# Mutating a nanobody against a carrier domain-containing protein

The target is a carrier domain-containing protein from Mycobacteriales, or possibly one domain of it.

Target sequence: MGSTNDAVTNIVIDELELEETIDSVDVDADLIDEYEADSLGLIQVLARLNKEIGVKIPRDQAGGLTTIRKIWDRVNTDLVASAS

Starting nanobody, numbered sequentially along the chain: QVQLVESGGGLVQSGDSLRLSCTASGRTSDIFYMGWYRQAPGKRRELVADILDGDDPDYADSVKGRFTISRDNTKDTVYLQMNSLKPEDTAVYYCNAATFRGGESYWGKGTQVTVSS

Computed backbone of the complex, before any changes:
Amino acid sequence: MGSTNDAVTNIVIDELELEETIDSVDVDADLIDEYEADSLGLIQVLARLNKEIGVKIPRDQAGGLTTIRKIWDRVNTDLVASAS
Amino acid sequence: QVQLVESGGGLVQSGDSLRLSCTASGRTSDIFYMGWYRQAPGKRRELVADILDGDDPDYADSVKGRFTISRDNTKDTVYLQMNSLKPEDTAVYYCNAATFRGGESYWGKGTQVTVSS
Repeated sequence: MGSTNDAVTNIVIDELELEETIDSVDVDADLIDEYEADSLGLIQVLARLNKEIGVKIPRDQAGGLTTIRKIWDRVNTDLVASAS
Repeated sequence: QVQLVESGGGLVQSGDSLRLSCTASGRTSDIFYMGWYRQAPGKRRELVADILDGDDPDYADSVKGRFTISRDNTKDTVYLQMNSLKPEDTAVYYCNAATFRGGESYWGKGTQVTVSS
């Protein structure tokens, strides 16, 4: 079973159509500046996180999730909160 | 860096309509989300309706079919058309905006809507 971070990274690569693999992508790169992400793409990442991982991030909170690491951190935080 | 000013509130009778406006000023180019929330005395603030910069509206169940949110990007303004108002719609209505790159959230000071029976 892959890690949660791997699942998140694959969702980001797919939805933003990055020319990367899980092993090549820079998780600290600014998705807007380095990978040309827009708000629609990030909202669609959040929708897949809900569908595939069960983490629902409200759409007023989609801003500022501008690196894969930030998305990892948010998802892992929300998973811990839901398990307690 | 972003200021939100609400207008359009007032005292009306049950069944009446009101239109709320919220105008954003300042560094508005990064705003991707605008929403209306409301808070009645003794209750938690709740989402009423919101809209994305691509015109994707969403509504609370209690207002579906009666309220319509819309956005005029040329004026940095969001509207809430409230039809068939009920006494339970009485609340302070707050405008909210969120920025995409900056990840910041801004709130207006609110506008009172009072619906008498």

All structures and binding outcomes here are computed predictions, and none comes from measurement.

## Variant 1

Problem: The binder gets leucine in place of Phe32, which rests against target Ser39, Ala62 and Gly63, and valine in place of Asp58, which grazes target Arg59. What happens?

Solution: The pair is predicted to impair binding greatly, so the starting design stays. No reliable pose emerges, which leaves the lost aromatic ring as only one possible cause.

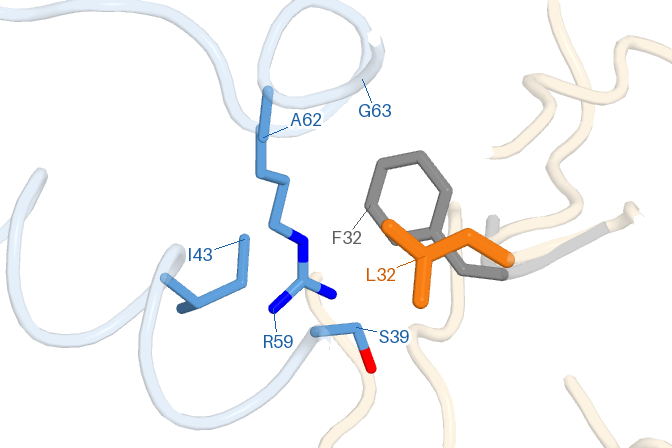
Leucine (orange) in place of Phe32 (gray), overlaid on the earlier pose, with target Ser39, Ala62 and Gly63 (blue). Throughout, dashed lines are the polar contacts of just the one model drawn; the text goes by what most predictions agree on, which may be fewer bonds.

## Variant 2

Problem: Binder Asp53 and Ala98 only brush target Ser39 and Asp60, respectively. What comes of isoleucine in place of Asp53 and glutamine in place of Ala98?

Solution: This variant is expected to be a stronger binder and becomes the best design so far. Ile53 contacts target Leu40 and Ile43, and Gln98 meets target Asp60. Binder Phe32 and Phe100 trade some contacts for target Ile43. An uncharged residue beside the hydrophobic helix and a longer reach at 98 may both help.

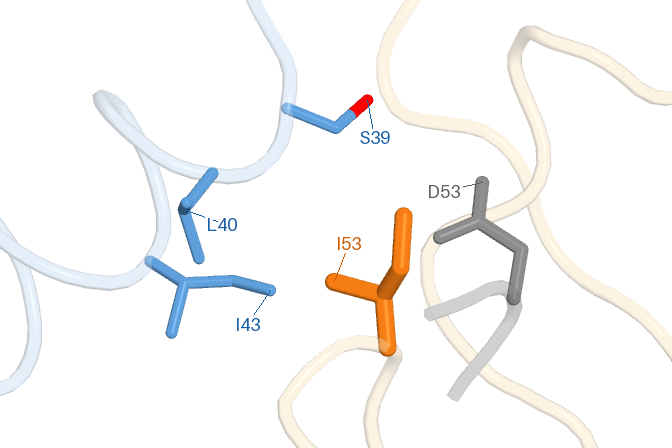
Isoleucine in place of Asp53, with target Ser39, Leu40 and Ile43.

## Variant 3

Problem: How does the binder fare with glycine in place of Asp30 and glutamate in place of Asp58? The aspartates scarcely reach target Ser39 and Arg59, respectively.

Solution: The mutations are predicted to be deleterious and are dropped. Glu58 forms salt bridges with target Lys56 and Arg59, Gly30 stays peripheral, and binder Ile53 loses target Ile43. Glycine may loosen its loop enough to outweigh the charge pairing.

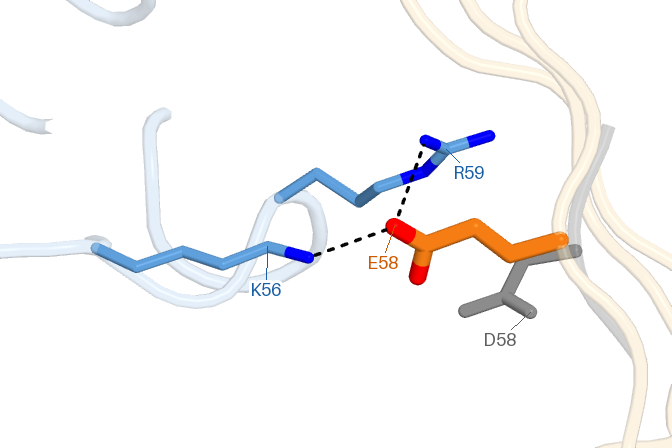
Glutamate in place of Asp58, with target Lys56 and Arg59.

## Variant 4

Problem: Binder Gly54 has no consistent target contact, and Pro57 skims target Arg59. What follows from aspartate in place of Gly54 and glutamine in place of Pro57?

Solution: The pair is predicted to improve binding and is carried forward. Asp54 only grazes target Leu40 and Ile43, and Gln57 still skims target Arg59, while binder Asp50 loses its backbone hydrogen bond to that arginine. These contacts do not explain the gain.

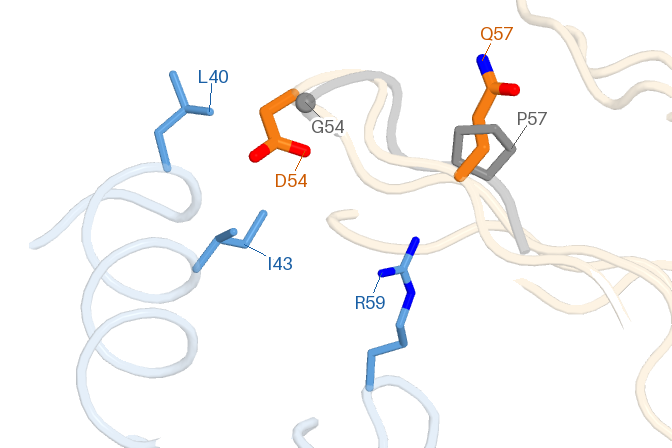
Aspartate in place of Gly54 and glutamine in place of Pro57, with target Leu40, Ile43 and Arg59.

## Variant 5

Problem: Binder Phe100 nestles among target Ser39, Leu42, Ile43, Leu46 and Ala62, its backbone hydrogen-bonded to that of target Gly64. Binder Gly103 brushes target Gly63 and Gly64. What do tyrosine in place of Phe100 and asparagine in place of Gly103 do?

Solution: A much weaker binder is expected, and neither is kept. Tyr100 touches target Leu42, Ile43, Leu65 and Thr66, bonding to the backbone of Leu65 instead of Gly64. Asn103 presses on target Gly63 and Gly64. Either the hydroxyl or the bulk at 103 could displace the CDR3 loop.

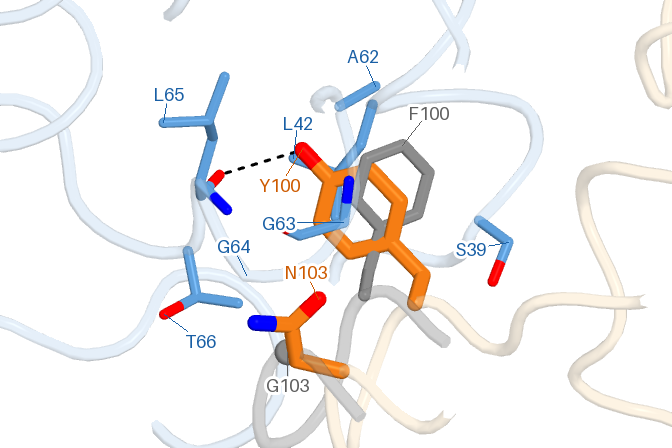
Tyrosine in place of Phe100 and asparagine in place of Gly103, with target Leu42, Gly63, Gly64 and Leu65.

## Variant 6

Problem: Binder Leu52 lies against target Ile43 and Arg59, while Gly103 skims target Gly63 and Gly64. What is the effect of glycine in place of Leu52 and aspartate in place of Gly103?

Solution: The combination is predicted to be strongly deleterious and is discarded. The binder cannot be placed with confidence. Removing leucine may leave a gap, and aspartate may crowd the target loop.

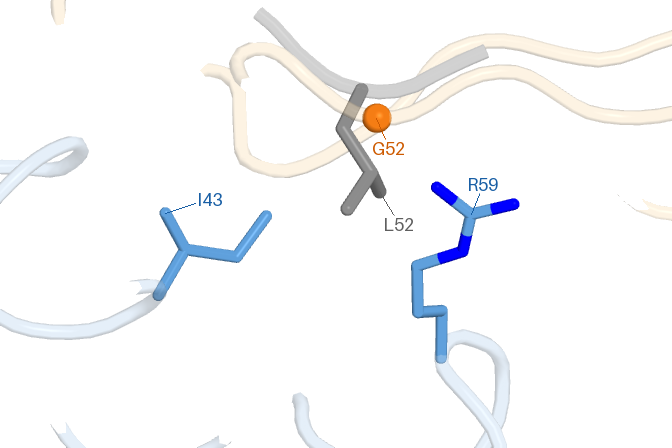
Glycine in place of Leu52, with target Ile43 and Arg59.

## Variant 7

Problem: The binder takes tryptophan in place of Tyr33, which contacts target Arg59 and Asp60, and tyrosine in place of Asp54, which grazes target Leu40 and Ile43. How does it respond?

Solution: Binding is predicted to be severely impaired, so both are dropped. Trp33 keeps the same partners and Tyr54 settles against target Leu40 and Ile43. However, binder Ile53 loses target Ser39 and Leu40, and binder Asp50 fits less closely against target Arg59. The larger rings may push their neighbors aside.

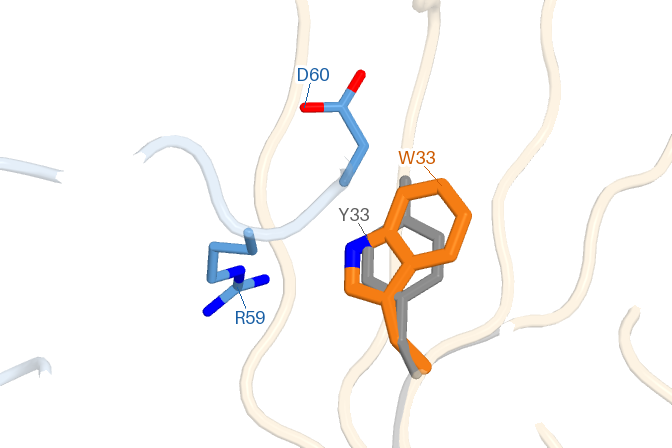
Tryptophan in place of Tyr33, with target Arg59 and Asp60.

## Variant 8

Problem: Binder Phe32 now touches target Ile43, Ala62 and Gly63, and Gln98 meets target Asp60. What about leucine in place of Phe32 with glycine in place of Gln98?

Solution: This variant is expected to be a far weaker binder and is set aside. Its pose is uncertain. Leu32 also appears in variant 1, suggesting that the ring matters, although neither variant isolates it.

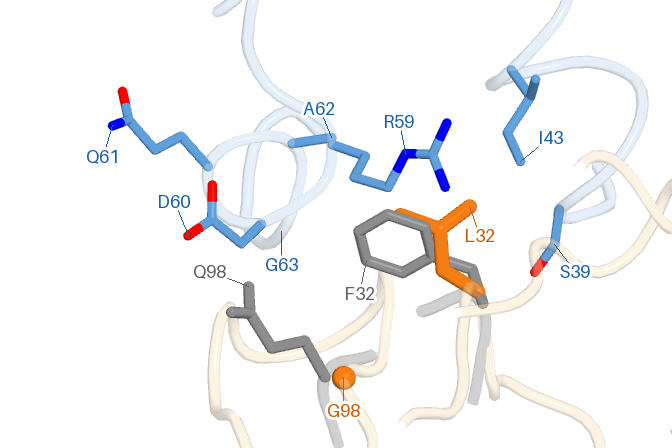
Leucine in place of Phe32 and glycine in place of Gln98, with target Ile43, Asp60, Ala62 and Gly63.

## Variant 9

Problem: The binder receives tryptophan in place of Phe32, beside target Ile43, Ala62 and Gly63, and phenylalanine in place of Tyr33, beside target Arg59 and Asp60. What results?

Solution: These swaps are predicted to impair binding sharply and are not retained. Both rings keep their partners, and Trp32 adds target Ser39. Despite some gains elsewhere, binder Ile53 loses target Leu40 and Ile43, and binder Asp50 loses packing against target Arg59. Ring size or the missing hydroxyl may disturb the fit.

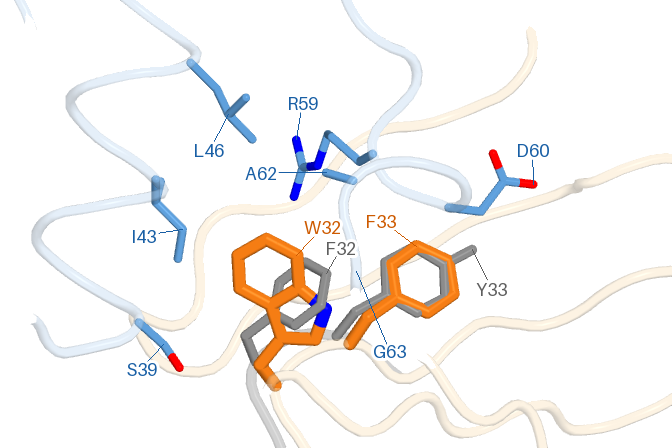
Tryptophan in place of Phe32 and phenylalanine in place of Tyr33, with target Ser39, Ile43, Arg59 and Asp60.

## Variant 10

Problem: Binder Tyr33 lies along target Arg59 and Asp60, sharing the latter with binder Gln98. How do leucine in place of Tyr33 and glycine in place of Gln98 perform?

Solution: A weaker binder is expected, so the best design so far stands. Leu33 holds only target Arg59, Gly98 has no lasting contact, and binder Tyr37 loses its hydrogen bond to target Asp60. Uncovering that aspartate probably outweighs a new backbone hydrogen bond between binder Asp30 and target Ser39.

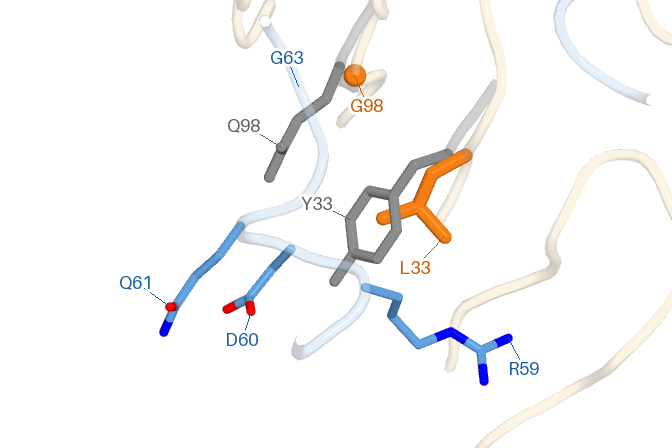
Leucine in place of Tyr33 and glycine in place of Gln98, with target Arg59 and Asp60.

## Variant 11

Problem: Binder Asp50 forms a salt bridge with target Arg59, and Phe100 sits against target Leu42, Ile43 and Leu46. What happens with glycine in place of Asp50 and histidine in place of Phe100?

Solution: The pair is predicted to be highly deleterious and is dropped. There is no dependable pose to inspect, but losing a charge partner and placing a polar ring on a hydrophobic patch are both plausible costs.

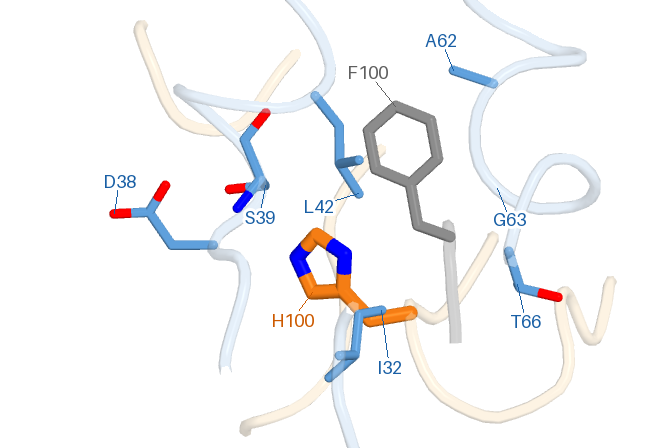
Histidine in place of Phe100, with target Ser39, Leu42 and Ala62.

## Variant 12

Problem: Binder Ile53 contacts target Ser39, Leu40 and Ile43, while Phe100 covers target Leu42, Ile43 and Leu46. What do serine in place of Ile53 and isoleucine in place of Phe100 bring?

Solution: They are predicted to impair binding greatly, and neither stays. Ser53 only hydrogen-bonds to target Ser39. Ile100 keeps the backbone bond to target Gly64 but otherwise meets just target Ile32 and Ser39. Both smaller residues leave the hydrophobic helix face, a likely reason.

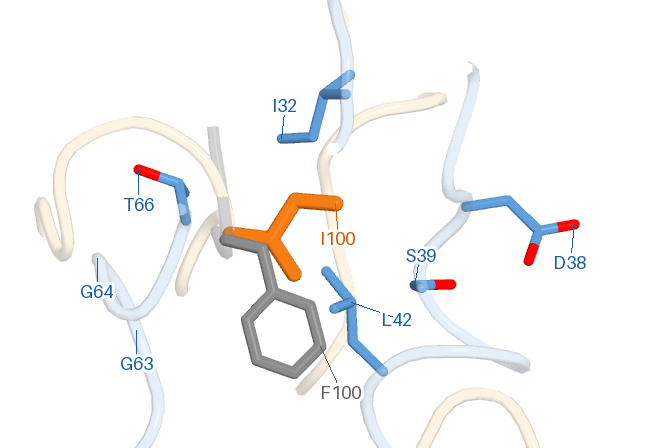
Isoleucine in place of Phe100, with target Ile32, Ser39, Leu42 and Gly64.

## Variant 13

Problem: The binder has arginine in place of Phe32, which touches target Ile43, Ala62 and Gly63, and glycine in place of Asp50, which pairs with target Arg59. What is the outcome?

Solution: The variant is expected to be a much weaker binder and is discarded. No trustworthy pose is found. Adding positive charge while removing negative charge could disfavor the approach to target Arg59, and the ring is lost too.

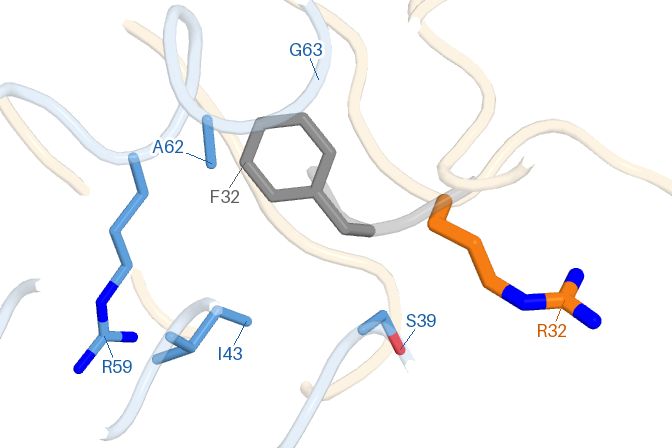
Arginine in place of Phe32, with target Ile43, Arg59, Ala62 and Gly63.

## Variant 14

Problem: Binder Ile53 rests on target Ser39, Leu40 and Ile43, and Asp58 by now forms a salt bridge with target Arg59. What follows from glutamine in place of Ile53 and glutamate in place of Asp58?

Solution: The mutations are predicted to be beneficial, and both join the best design so far. Gln53 touches only target Leu40, while Glu58 pairs with target Lys56 as well as Arg59. Glutamate's extra reach may help, though it accompanies a predicted loss in variant 3 and cannot take sole credit.

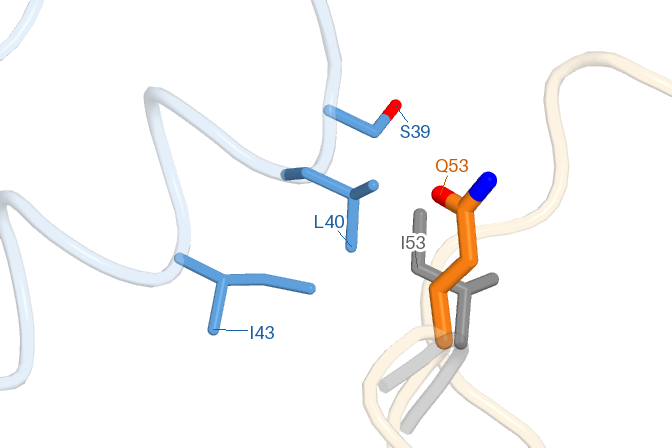
Glutamine in place of Ile53, with target Ser39, Leu40 and Ile43.

## Variant 15

Problem: How does the binder do with threonine in place of Leu52, which contacts target Ile43 and Arg59, and aspartate in place of Gly103, which brushes target Gly63 and Gly64?

Solution: A far weaker binder is expected, and the pair is dropped. As in variant 6, the pose is unresolved. Threonine may be too short to stand in for leucine, but Asp103, common to both variants, could also be responsible.

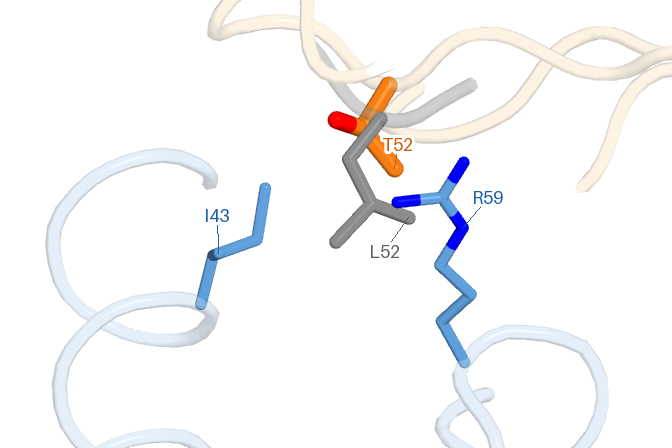
Threonine in place of Leu52, with target Ile43 and Arg59.

## Variant 16

Problem: Binder Tyr33 adjoins target Arg59 and Asp60, and Gly103 hardly reaches target Gly63 and Gly64. What comes of leucine in place of Tyr33 and aspartate in place of Gly103?

Solution: Together they are predicted to be strongly deleterious, so neither is kept. Leu33 retains both partners, and Asp103 presses against the target glycines. Binder Asp50 exchanges packing for a backbone bond with target Arg59, while binder Phe32 loses target Ile43 and binder Tyr37 its bond to target Asp60. Either mutation may shift how the binder sits.

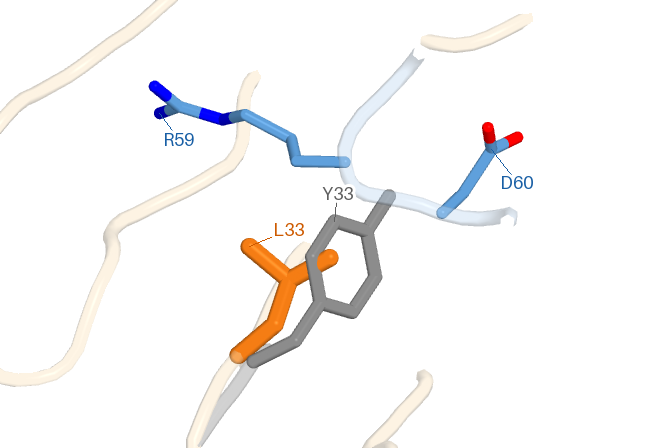
Leucine in place of Tyr33, with target Arg59 and Asp60.

## Variant 17

Problem: Binder Gln53 touches target Leu40, and Asp56 holds target Arg59 by a salt bridge and a backbone hydrogen bond. What do valine in place of Gln53 and arginine in place of Asp56 do?

Solution: They are predicted to impair binding severely and are set aside. Val53 contacts target Ser39, Leu40 and Ile43, and Arg56 keeps the backbone bond but loses the salt bridge. Charge reversal beside target Arg59 seems the likelier cause.

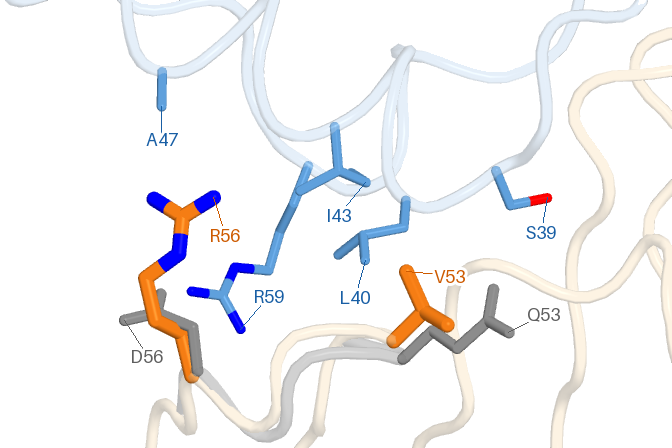
Valine in place of Gln53 and arginine in place of Asp56, with target Ser39, Leu40, Ile43 and Arg59.

## Variant 18

Problem: Binder Glu58 pairs with target Lys56 and Arg59, and Phe100 lies against target Leu42, Ile43 and Leu46. What happens with isoleucine in place of Glu58 and tyrosine in place of Phe100?

Solution: This is expected to be a much weaker binder and is not adopted. Its placement is unreliable. Isoleucine cannot form salt bridges, and tyrosine's hydroxyl may fit poorly, as suspected in variant 5.

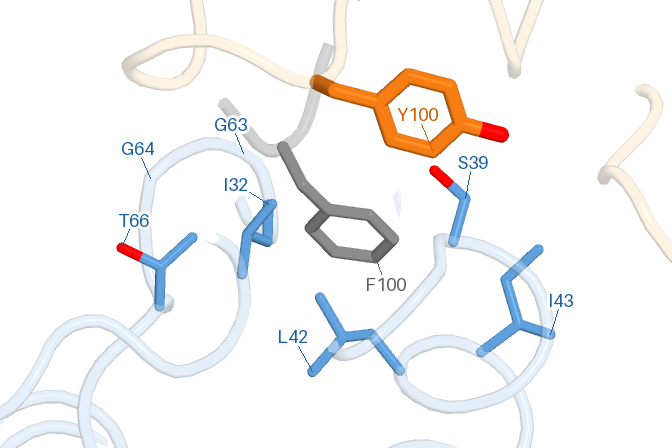
Tyrosine in place of Phe100, overlaid on the earlier pose, with target Leu42, Ile43 and Gly64.

## What the target wants

Variant 14 is the best overall and is expected to be a far stronger binder than the start. Its mutations leave it with Gln53, Asp54, Gln57, Glu58 and Gln98.

Final sequence: QVQLVESGGGLVQSGDSLRLSCTASGRTSDIFYMGWYRQAPGKRRELVADILQDDDQEYADSVKGRFTISRDNTKDTVYLQMNSLKPEDTAVYYCNAQTFRGGESYWGKGTQVTVSS

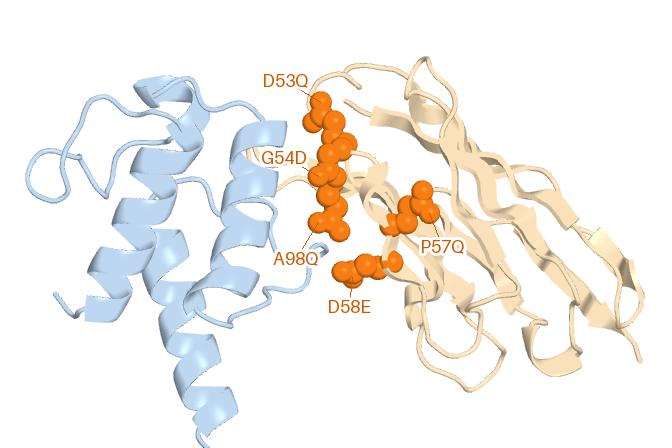
The final complex, with the target pale blue, the binder pale orange and side chains that differ from the start as orange spheres.

The predictions favor acidic side chains at binder positions 50, 56 and 58 around target Arg59, with Glu58 also reaching target Lys56. Next door, target Asp60 is met by the ring of binder Tyr33 and by hydrogen bonds from binder Tyr37 and Gln98. Binder Arg101 adds a salt bridge to target Asp33.

For the target's hydrophobic helix around Ile43, they favor binder Phe32, Leu52 and Phe100, the last also covering target Leu42 and Leu46 and bonding to the backbone of target Gly64. Binder position 53 accepts isoleucine or glutamine against target Leu40.

The predictions disfavor removing or reversing the acidic charges, altering the binder's rings at 32, 33 and 100, shortening its Leu52 or Gln98, and enlarging its Gly103. Because the mutations come in pairs, each of these preferences remains an inference.